The target is a DUF3870 domain-containing protein from Eubacteriales.

Target sequence: MKYPNNSILVVGQAKPSRDDAIYMTHGEFYISLVVERDSGWILDVECNTILSVTSDFVASMFVGKNLRTDLQVLEAEIRSRYFALTQKPLIACMKDAYHRYIAVTGEN

Starting nanobody sequence: EVQLVESGGGLVQPGRSLTLSCAASGFPVSKVLIGWYRQAPGKQRELVAAIPYQNIMLADSVKGRFTISRDNAKNSIYLQMNSLRPEDTALYYCAALFYRQGEVYWGQGTQVTVSS

This is the structural model for those sequences.
């Protein structure tokens, strides 16, 4: 079995905003998180970036964080270490993934 | 060939300590999500502690009592278990998750039993 049986996949997407609509409608940005369902631990991460080093760097920030408790820490880390046009999209993706996780686990 | 070999389990009284060791071969422990899971009878396997990248993961139930360490030169990880309680009784597995591939390799497990 590839991932542990108690893990789930949540995918966050960057949503267009009025100020960013042109940049967002030309390319969708998303993050896939493999999360331990009951605890919220992030076990694996991939982004749809062109270069693998970028996705690997994002994974190094996220893996080992807890999606239930560490959003503020992750947001601060992204703002201080991730310098790309996708900085705000990455933060938005993370928050979208969090909301999907809460929706899925809150129904249990 | 990927191998994980656990050692250090046993029967101990409440309040005592144990150290679990996991020696890995076939891959560097610094390049995977490696750590410890445990499974008590009738329960699901749960993450206890892990060392991904620069982070340390500890389950809430063991914070302040357990610590995890990695020795890259010996390609090994260790779980120091202090102030052991009967609810820590479980089969403890060393596990390695290969990023992006999603493959998880498991050791055979080492039994930890905490009882009077």
């Amino acid at each position: 079995m590839k991932y542990p049986n108690n893990s789930i996949l949540v995918v966050g997407q960057a949503k267009p905003s009025r100020d960013d609509a042109i940049y967002m409608t030309h390319g969708e940005f998303y993050i896939s998180l493999v999360v331990e369902r009951d605890s919220g631990w992030i076990l694996d991460v991939e982004c749809n970036t062109i270069l693998s080093v970028t996705s690997d760097f994002v994974a190094s920030m996220f893996v080992g964080k807890n999606l239930r408790t560490d959003l503020q820490v992750l947001e601060a880390e992204i703002r201080s270490r991730y310098f790309a046009l996708t900085q705000k999209p990455l933060i938005a993706c993370m928050k979208d993934a969090y909301h999907r996780y809460i929706a899925v686990t809150g129904e249990n | 060939e990927v191998q994980l070999v656990e050692s250090g389990g046993g029967l101990v009284q409440p309040g005592r300590s144990l150290t679990l060791s996991c020696a890995a071969s076939g891959f560097p422990v610094s390049k995977v999500l490696i750590g410890w899971y445990r499974q008590a009878p009738g329960k699901q396997r749960e993450l206890v502690a892990a060392i991904p990248y620069q982070n340390i993961m500890l389950a809430d139930s063991v914070k302040g009592r357990f610590t995890i360490s990695r020795d890259n030169a010996k390609n090994s990880i260790y779980l120091q278990m202090n102030s052991l309680r009967p609810e820590d009784t479980a089969l403890y597995y060393c596990a390695a998750l290969f990023y992006r591939q999603g493959e998880v390799y498991w050791g055979q497990g080492t039994q930890v039993t905490v009882s009077s």

All structures and effects on binding are computed predictions, not measurements.

The first mutant carries Y53R in the binder's CDR2, where the tyrosine rests against target A59, S60 and V63. It is a poorer predicted binder than the starting design, which remains the template. No reliable pose emerges, but a charged side chain probably suits this largely nonpolar patch less well.

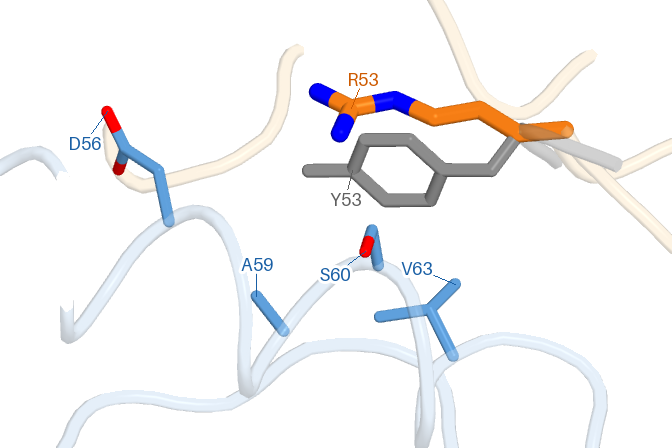
Y53R is shown with target D56, A59, S60 and V63 (old side chain gray, new orange, target residues blue). Throughout, dashed lines are the polar contacts of just the one model drawn; a bond that most other predictions lack is treated as absent in the text.

Y99L+Q101R+E103I alters CDR3, where Y99 contacts target D44 and V63, Q101 has no steady partner, and E103 grazes target K2. The calculation strongly disfavors this mutant. Its placement is uncertain, and no single change can be blamed.

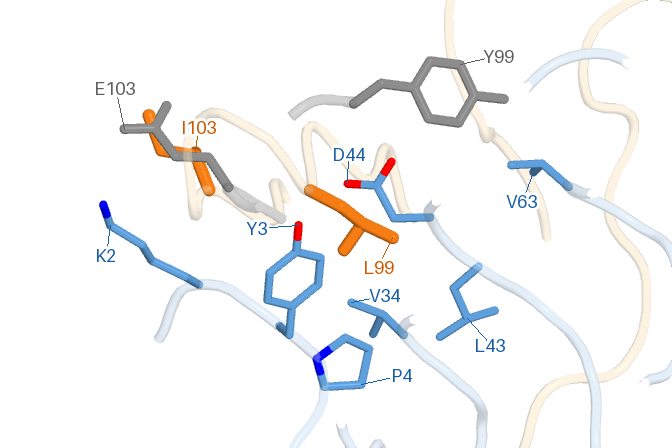
Y99L and E103I are overlaid on the template's pose near target K2, D44 and V63.

G102Y replaces a CDR3 glycine whose backbone hydrogen-bonds to that of target Y3. The predicted effect is strongly negative, with no dependable pose. The loop may need glycine's flexibility or lack room for a ring.

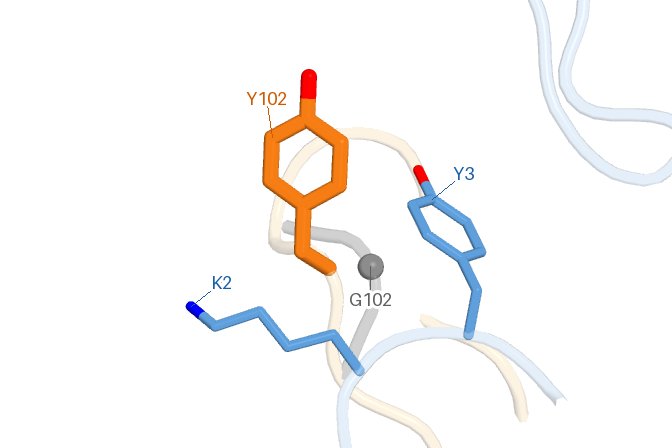
G102Y appears beside target K2 and Y3.

P52V+Y53F+Y99L changes residues that all touch target V63, with Y53 also reaching target A59 and S60, and Y99 target D44. The mutant is a better predicted binder and becomes the template. V52 and L99 retain V63, F53 lies against S60, and framework Y37 gains target P4. Binder R100 loses its hydrogen bond to the target V45 backbone, while G102 and V104 lose contacts with target Y3. A more hydrophobic CDR2 may help, although no change is isolated.

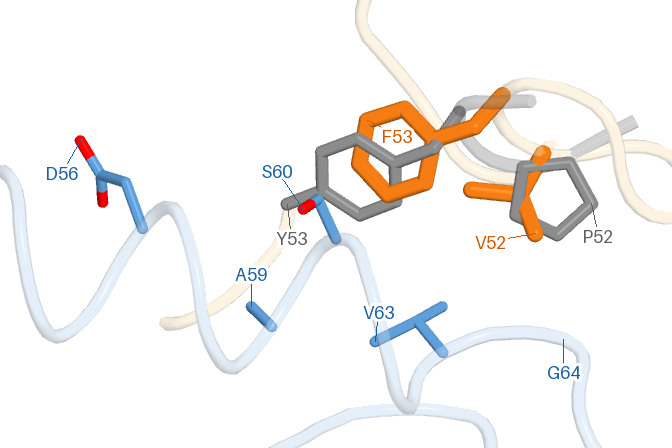
P52V and Y53F are shown with target A59, S60, V63 and G64.

In I56D+F98W+R100I, the original I56 only brushes target W41 and G64, and F98 target D44. R100 forms a salt bridge with target D56, hydrogen-bonds to D44 and S55, and lies against E46. The combination is predicted to be very damaging and yields no reliable pose. Removing a positive charge from this acidic patch is a plausible cause.

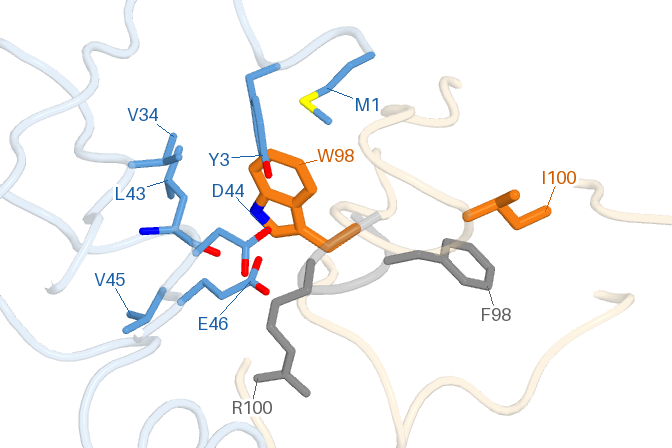
F98W and R100I are overlaid on the template's pose near target L43, D44, V45 and E46.

L99Y+E103I restores tyrosine where leucine touches target V63 and replaces a glutamate with no steady contact. This mutant is superior by the score and is carried forward. Y99 reaches target A59 as well as V63, binder F53 gains V63, and binder R100 gains A59 while losing its hydrogen bond to target S55. The larger ring probably fills the nonpolar patch better. I103 finds no stable partner, so contacts do not explain any contribution from it.

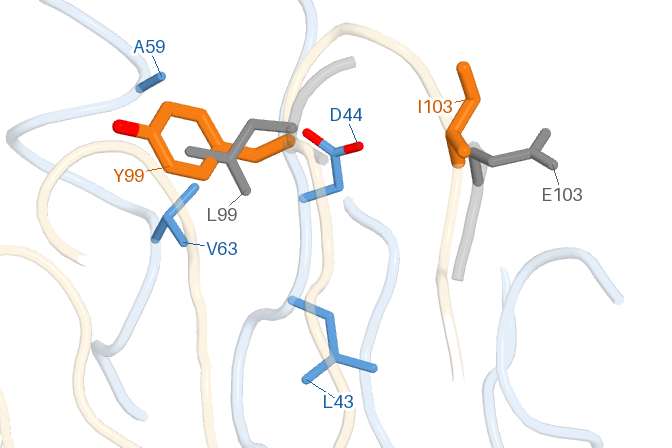
L99Y and E103I appear with target L43, D44, A59 and V63.

F53L removes a ring that now lies across target A59, S60 and V63. The predicted effect is positive, and the mutant becomes the template. L53 keeps only S60, so the contacts do not explain the gain, though leucine may fit more easily among its neighbors.

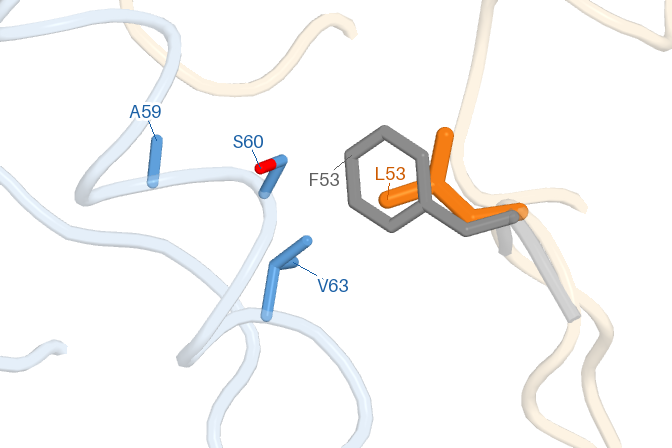
F53L is shown against target A59, S60 and V63.

L97Y+Q101L+V104Y mainly concerns the target's N-terminus. L97 touches target Y3, V104 contacts target K2 and Y3 and shares a backbone hydrogen bond with M1, and Q101 grazes target D44. The mutant is a much poorer predicted binder and cannot be placed reliably. The added rings may crowd the N-terminal segment.

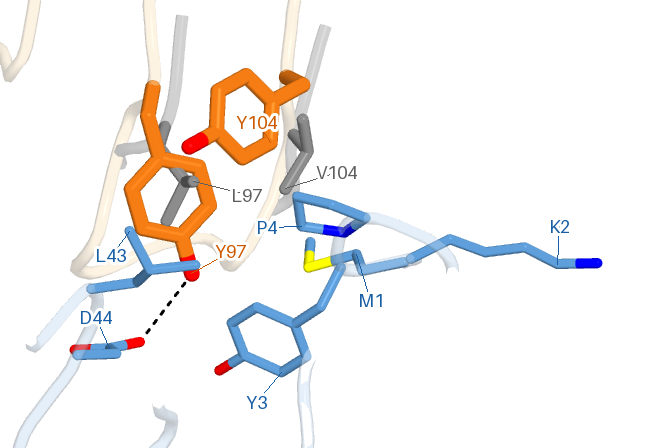
L97Y and V104Y appear with target M1, K2, Y3 and P4.

G102Q adds a side chain where glycine lightly touches target K2, Y3 and D44. The calculation disfavors it. Q102 settles against Y3, but binder R100 loses its packing against target D56, suggesting that a side chain here shifts the loop.

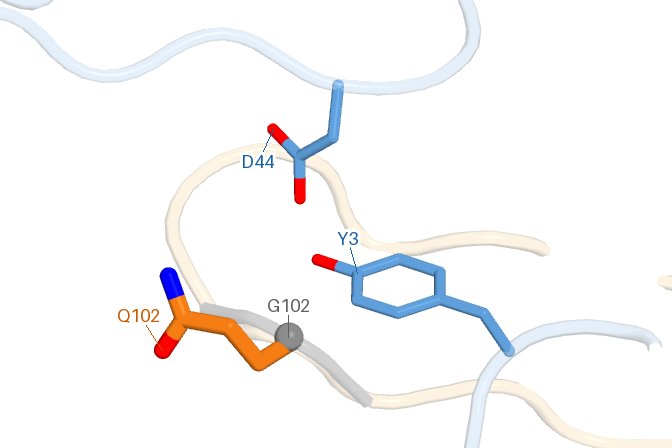
G102Q is drawn with target Y3 and D44.

Y99F+G102D+V104W alters the same glycine, the tyrosine on target V63 and the valine along target M1 to Y3. The result is far inferior by the score, with no trustworthy pose. Aspartate could repel target D44, and tryptophan may be too bulky.

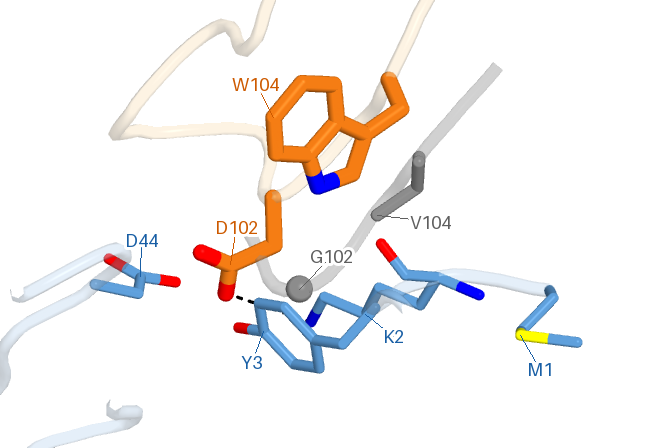
G102D and V104W are shown near target M1, K2, Y3 and D44.

S30D+V52T+Y99L combines a CDR1 position lacking steady contact with two that rest on target V63. The predicted effect is strongly negative. The pose is unresolved, but poorer nonpolar packing around V63 is a likely contributor.

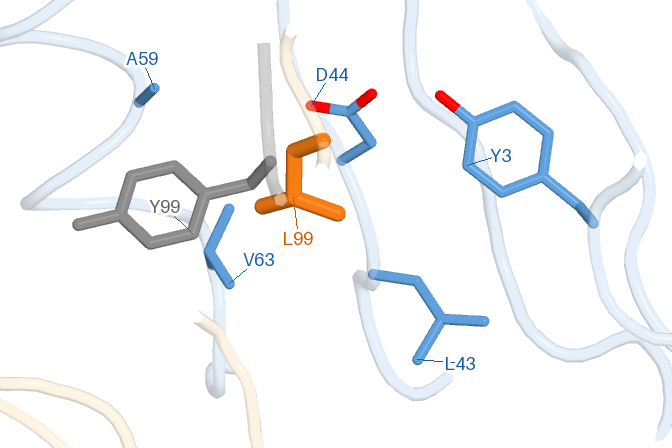
Y99L appears with target L43, D44, A59 and V63.

R100P+G102R replaces the lightly contacting glycine and an arginine that now forms salt bridges with target E46 and D56 and a backbone hydrogen bond to D44. This pair is heavily disfavored by the calculation, and no clear pose results. Proline lacks both the charge and the backbone NH, and an arginine two positions along apparently cannot compensate.

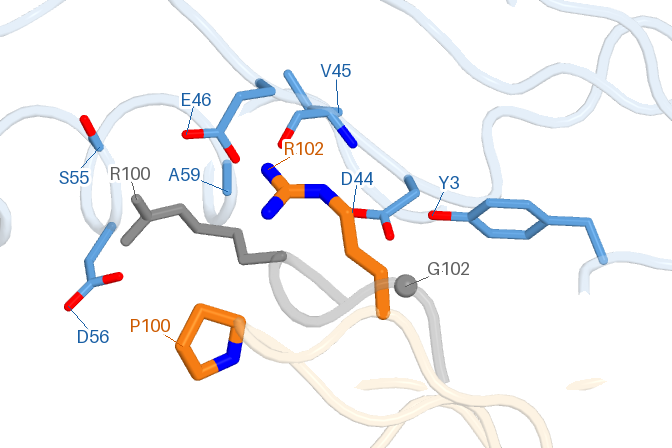
R100P and G102R are overlaid on the template's pose near target Y3, D44, E46 and D56.

V104S puts a small polar residue in place of the valine beside target M1, K2 and Y3. It is predicted to be tolerated, with essentially no difference, and the template keeps valine. S104 hydrogen-bonds to the backbone of M1 and K2. Binder L97 moves from target Y3 to P4, Y99 gains target D44, and L47 loses target W41. The polar contacts may offset the lost packing.

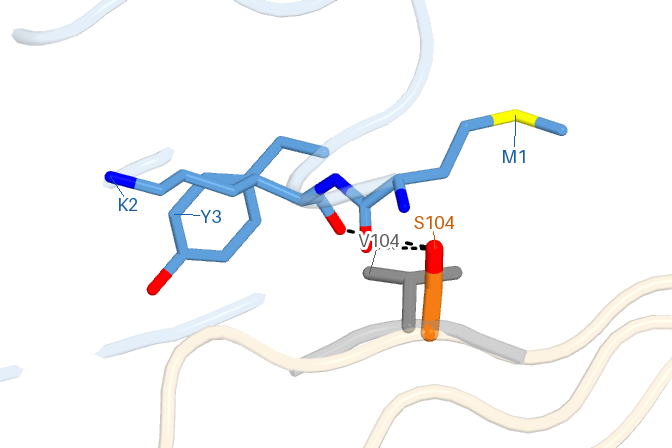
V104S is shown beside target M1, K2 and Y3.

Y99L+R100S+G102K changes the tyrosine on target V63, the arginine bridging target E46 and D56, and the glycine near target Y3. The mutant is a far poorer predicted binder, without a dependable pose. Lost salt bridges, reduced packing and a less flexible loop could all contribute.

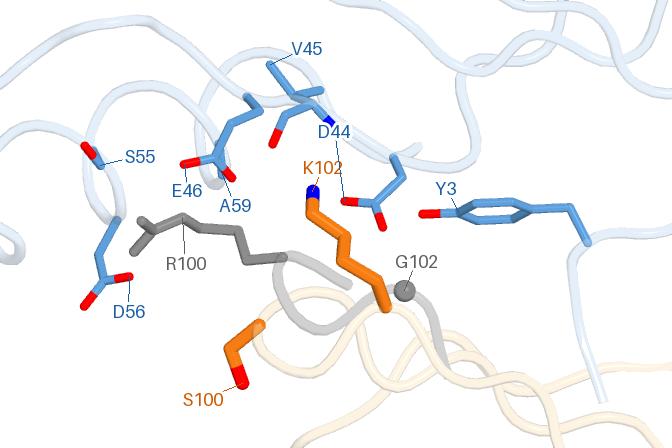
R100S and G102K are overlaid on the template's pose near target Y3, D44, E46 and D56.

Y99L alone removes the ring that contacts target V63. It is predicted to be highly damaging, and the binder's placement becomes uncertain. Leucine was accepted earlier alongside binder F53 and E103, so its effect seems to depend on context. Perhaps this patch needs an aromatic ring from either position 53 or 99.

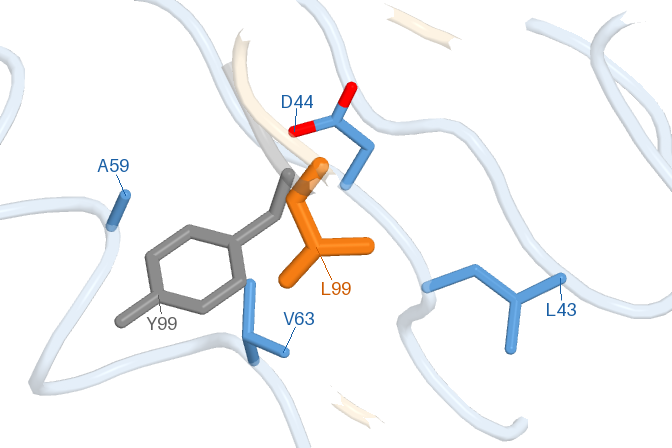
Y99L is drawn against target L43, D44, A59 and V63.

In N55D+M57R+V104F, the original N55 hydrogen-bonds to the target V63 backbone, M57 lies on target W41 and G64, and V104 adjoins the target's N-terminus. The calculation strongly disfavors the mutant and gives no reliable pose. Aspartate's side chain cannot donate a hydrogen bond, arginine brings charge to a nonpolar contact, and phenylalanine adds bulk, any of which may matter.

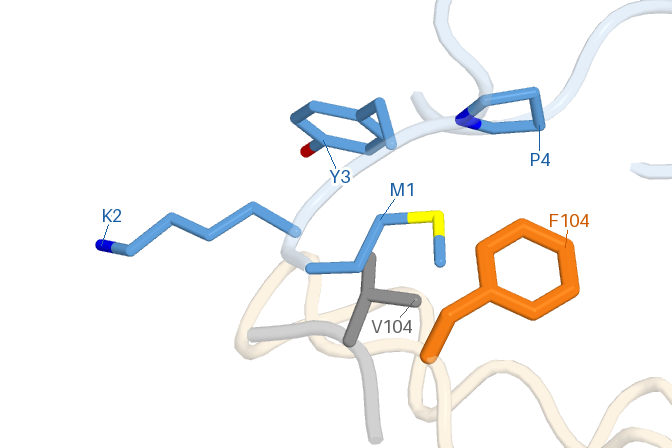
V104F appears with target M1, K2, Y3 and P4.

V52T alone exchanges a methyl for a hydroxyl in a side chain resting on target V63. This mutant is far inferior by the score. T52 only grazes V63, binder L53 loses target S60, and R100 loses its packing against target D56. Binder L33 gains V63, and Q54 hydrogen-bonds to target S60 and R81. Since threonine and valine are similar in shape, polarity is the likely cause.

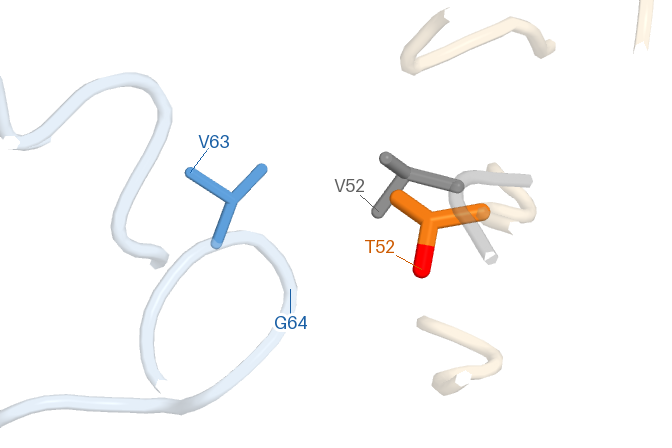
V52T is shown with target V63 and G64.

The best design overall carries P52V+Y53L+E103I. It is a far better predicted binder than the start, and its interface is modelled with moderate confidence.

Final sequence: EVQLVESGGGLVQPGRSLTLSCAASGFPVSKVLIGWYRQAPGKQRELVAAIVLQNIMLADSVKGRFTISRDNAKNSIYLQMNSLRPEDTALYYCAALFYRQGIVYWGQGTQVTVSS

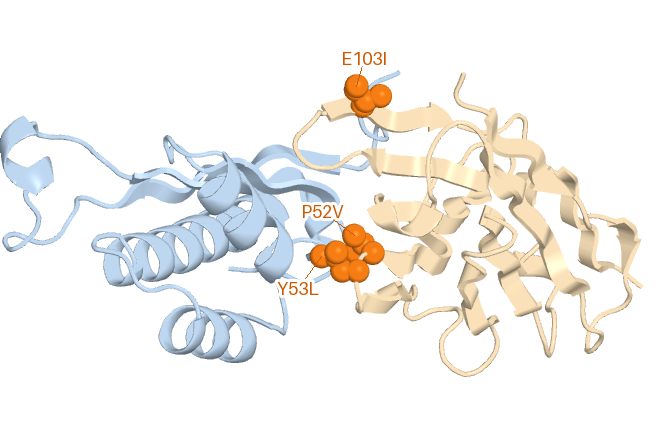
The final complex shows the target in pale blue and the binder in pale orange, with side chains that differ from the start as orange spheres.

The predictions favor nonpolar packing around target A59, S60 and V63. This means valine rather than threonine at binder position 52, leucine rather than phenylalanine or arginine at 53, and tyrosine at 99, especially alongside L53. They also favor keeping R100 against target E46 and D56, N55 on the V63 backbone, M57 on target W41 and L97 on target Y3, although these binder residues are changed only in combinations. Position 102 fares best as glycine, while 104 accepts valine or serine beside the target's N-terminus. The calculation argues against added polarity at the V63 patch, side chains at 102 and, on the evidence of combined changes alone, aromatic bulk at 104.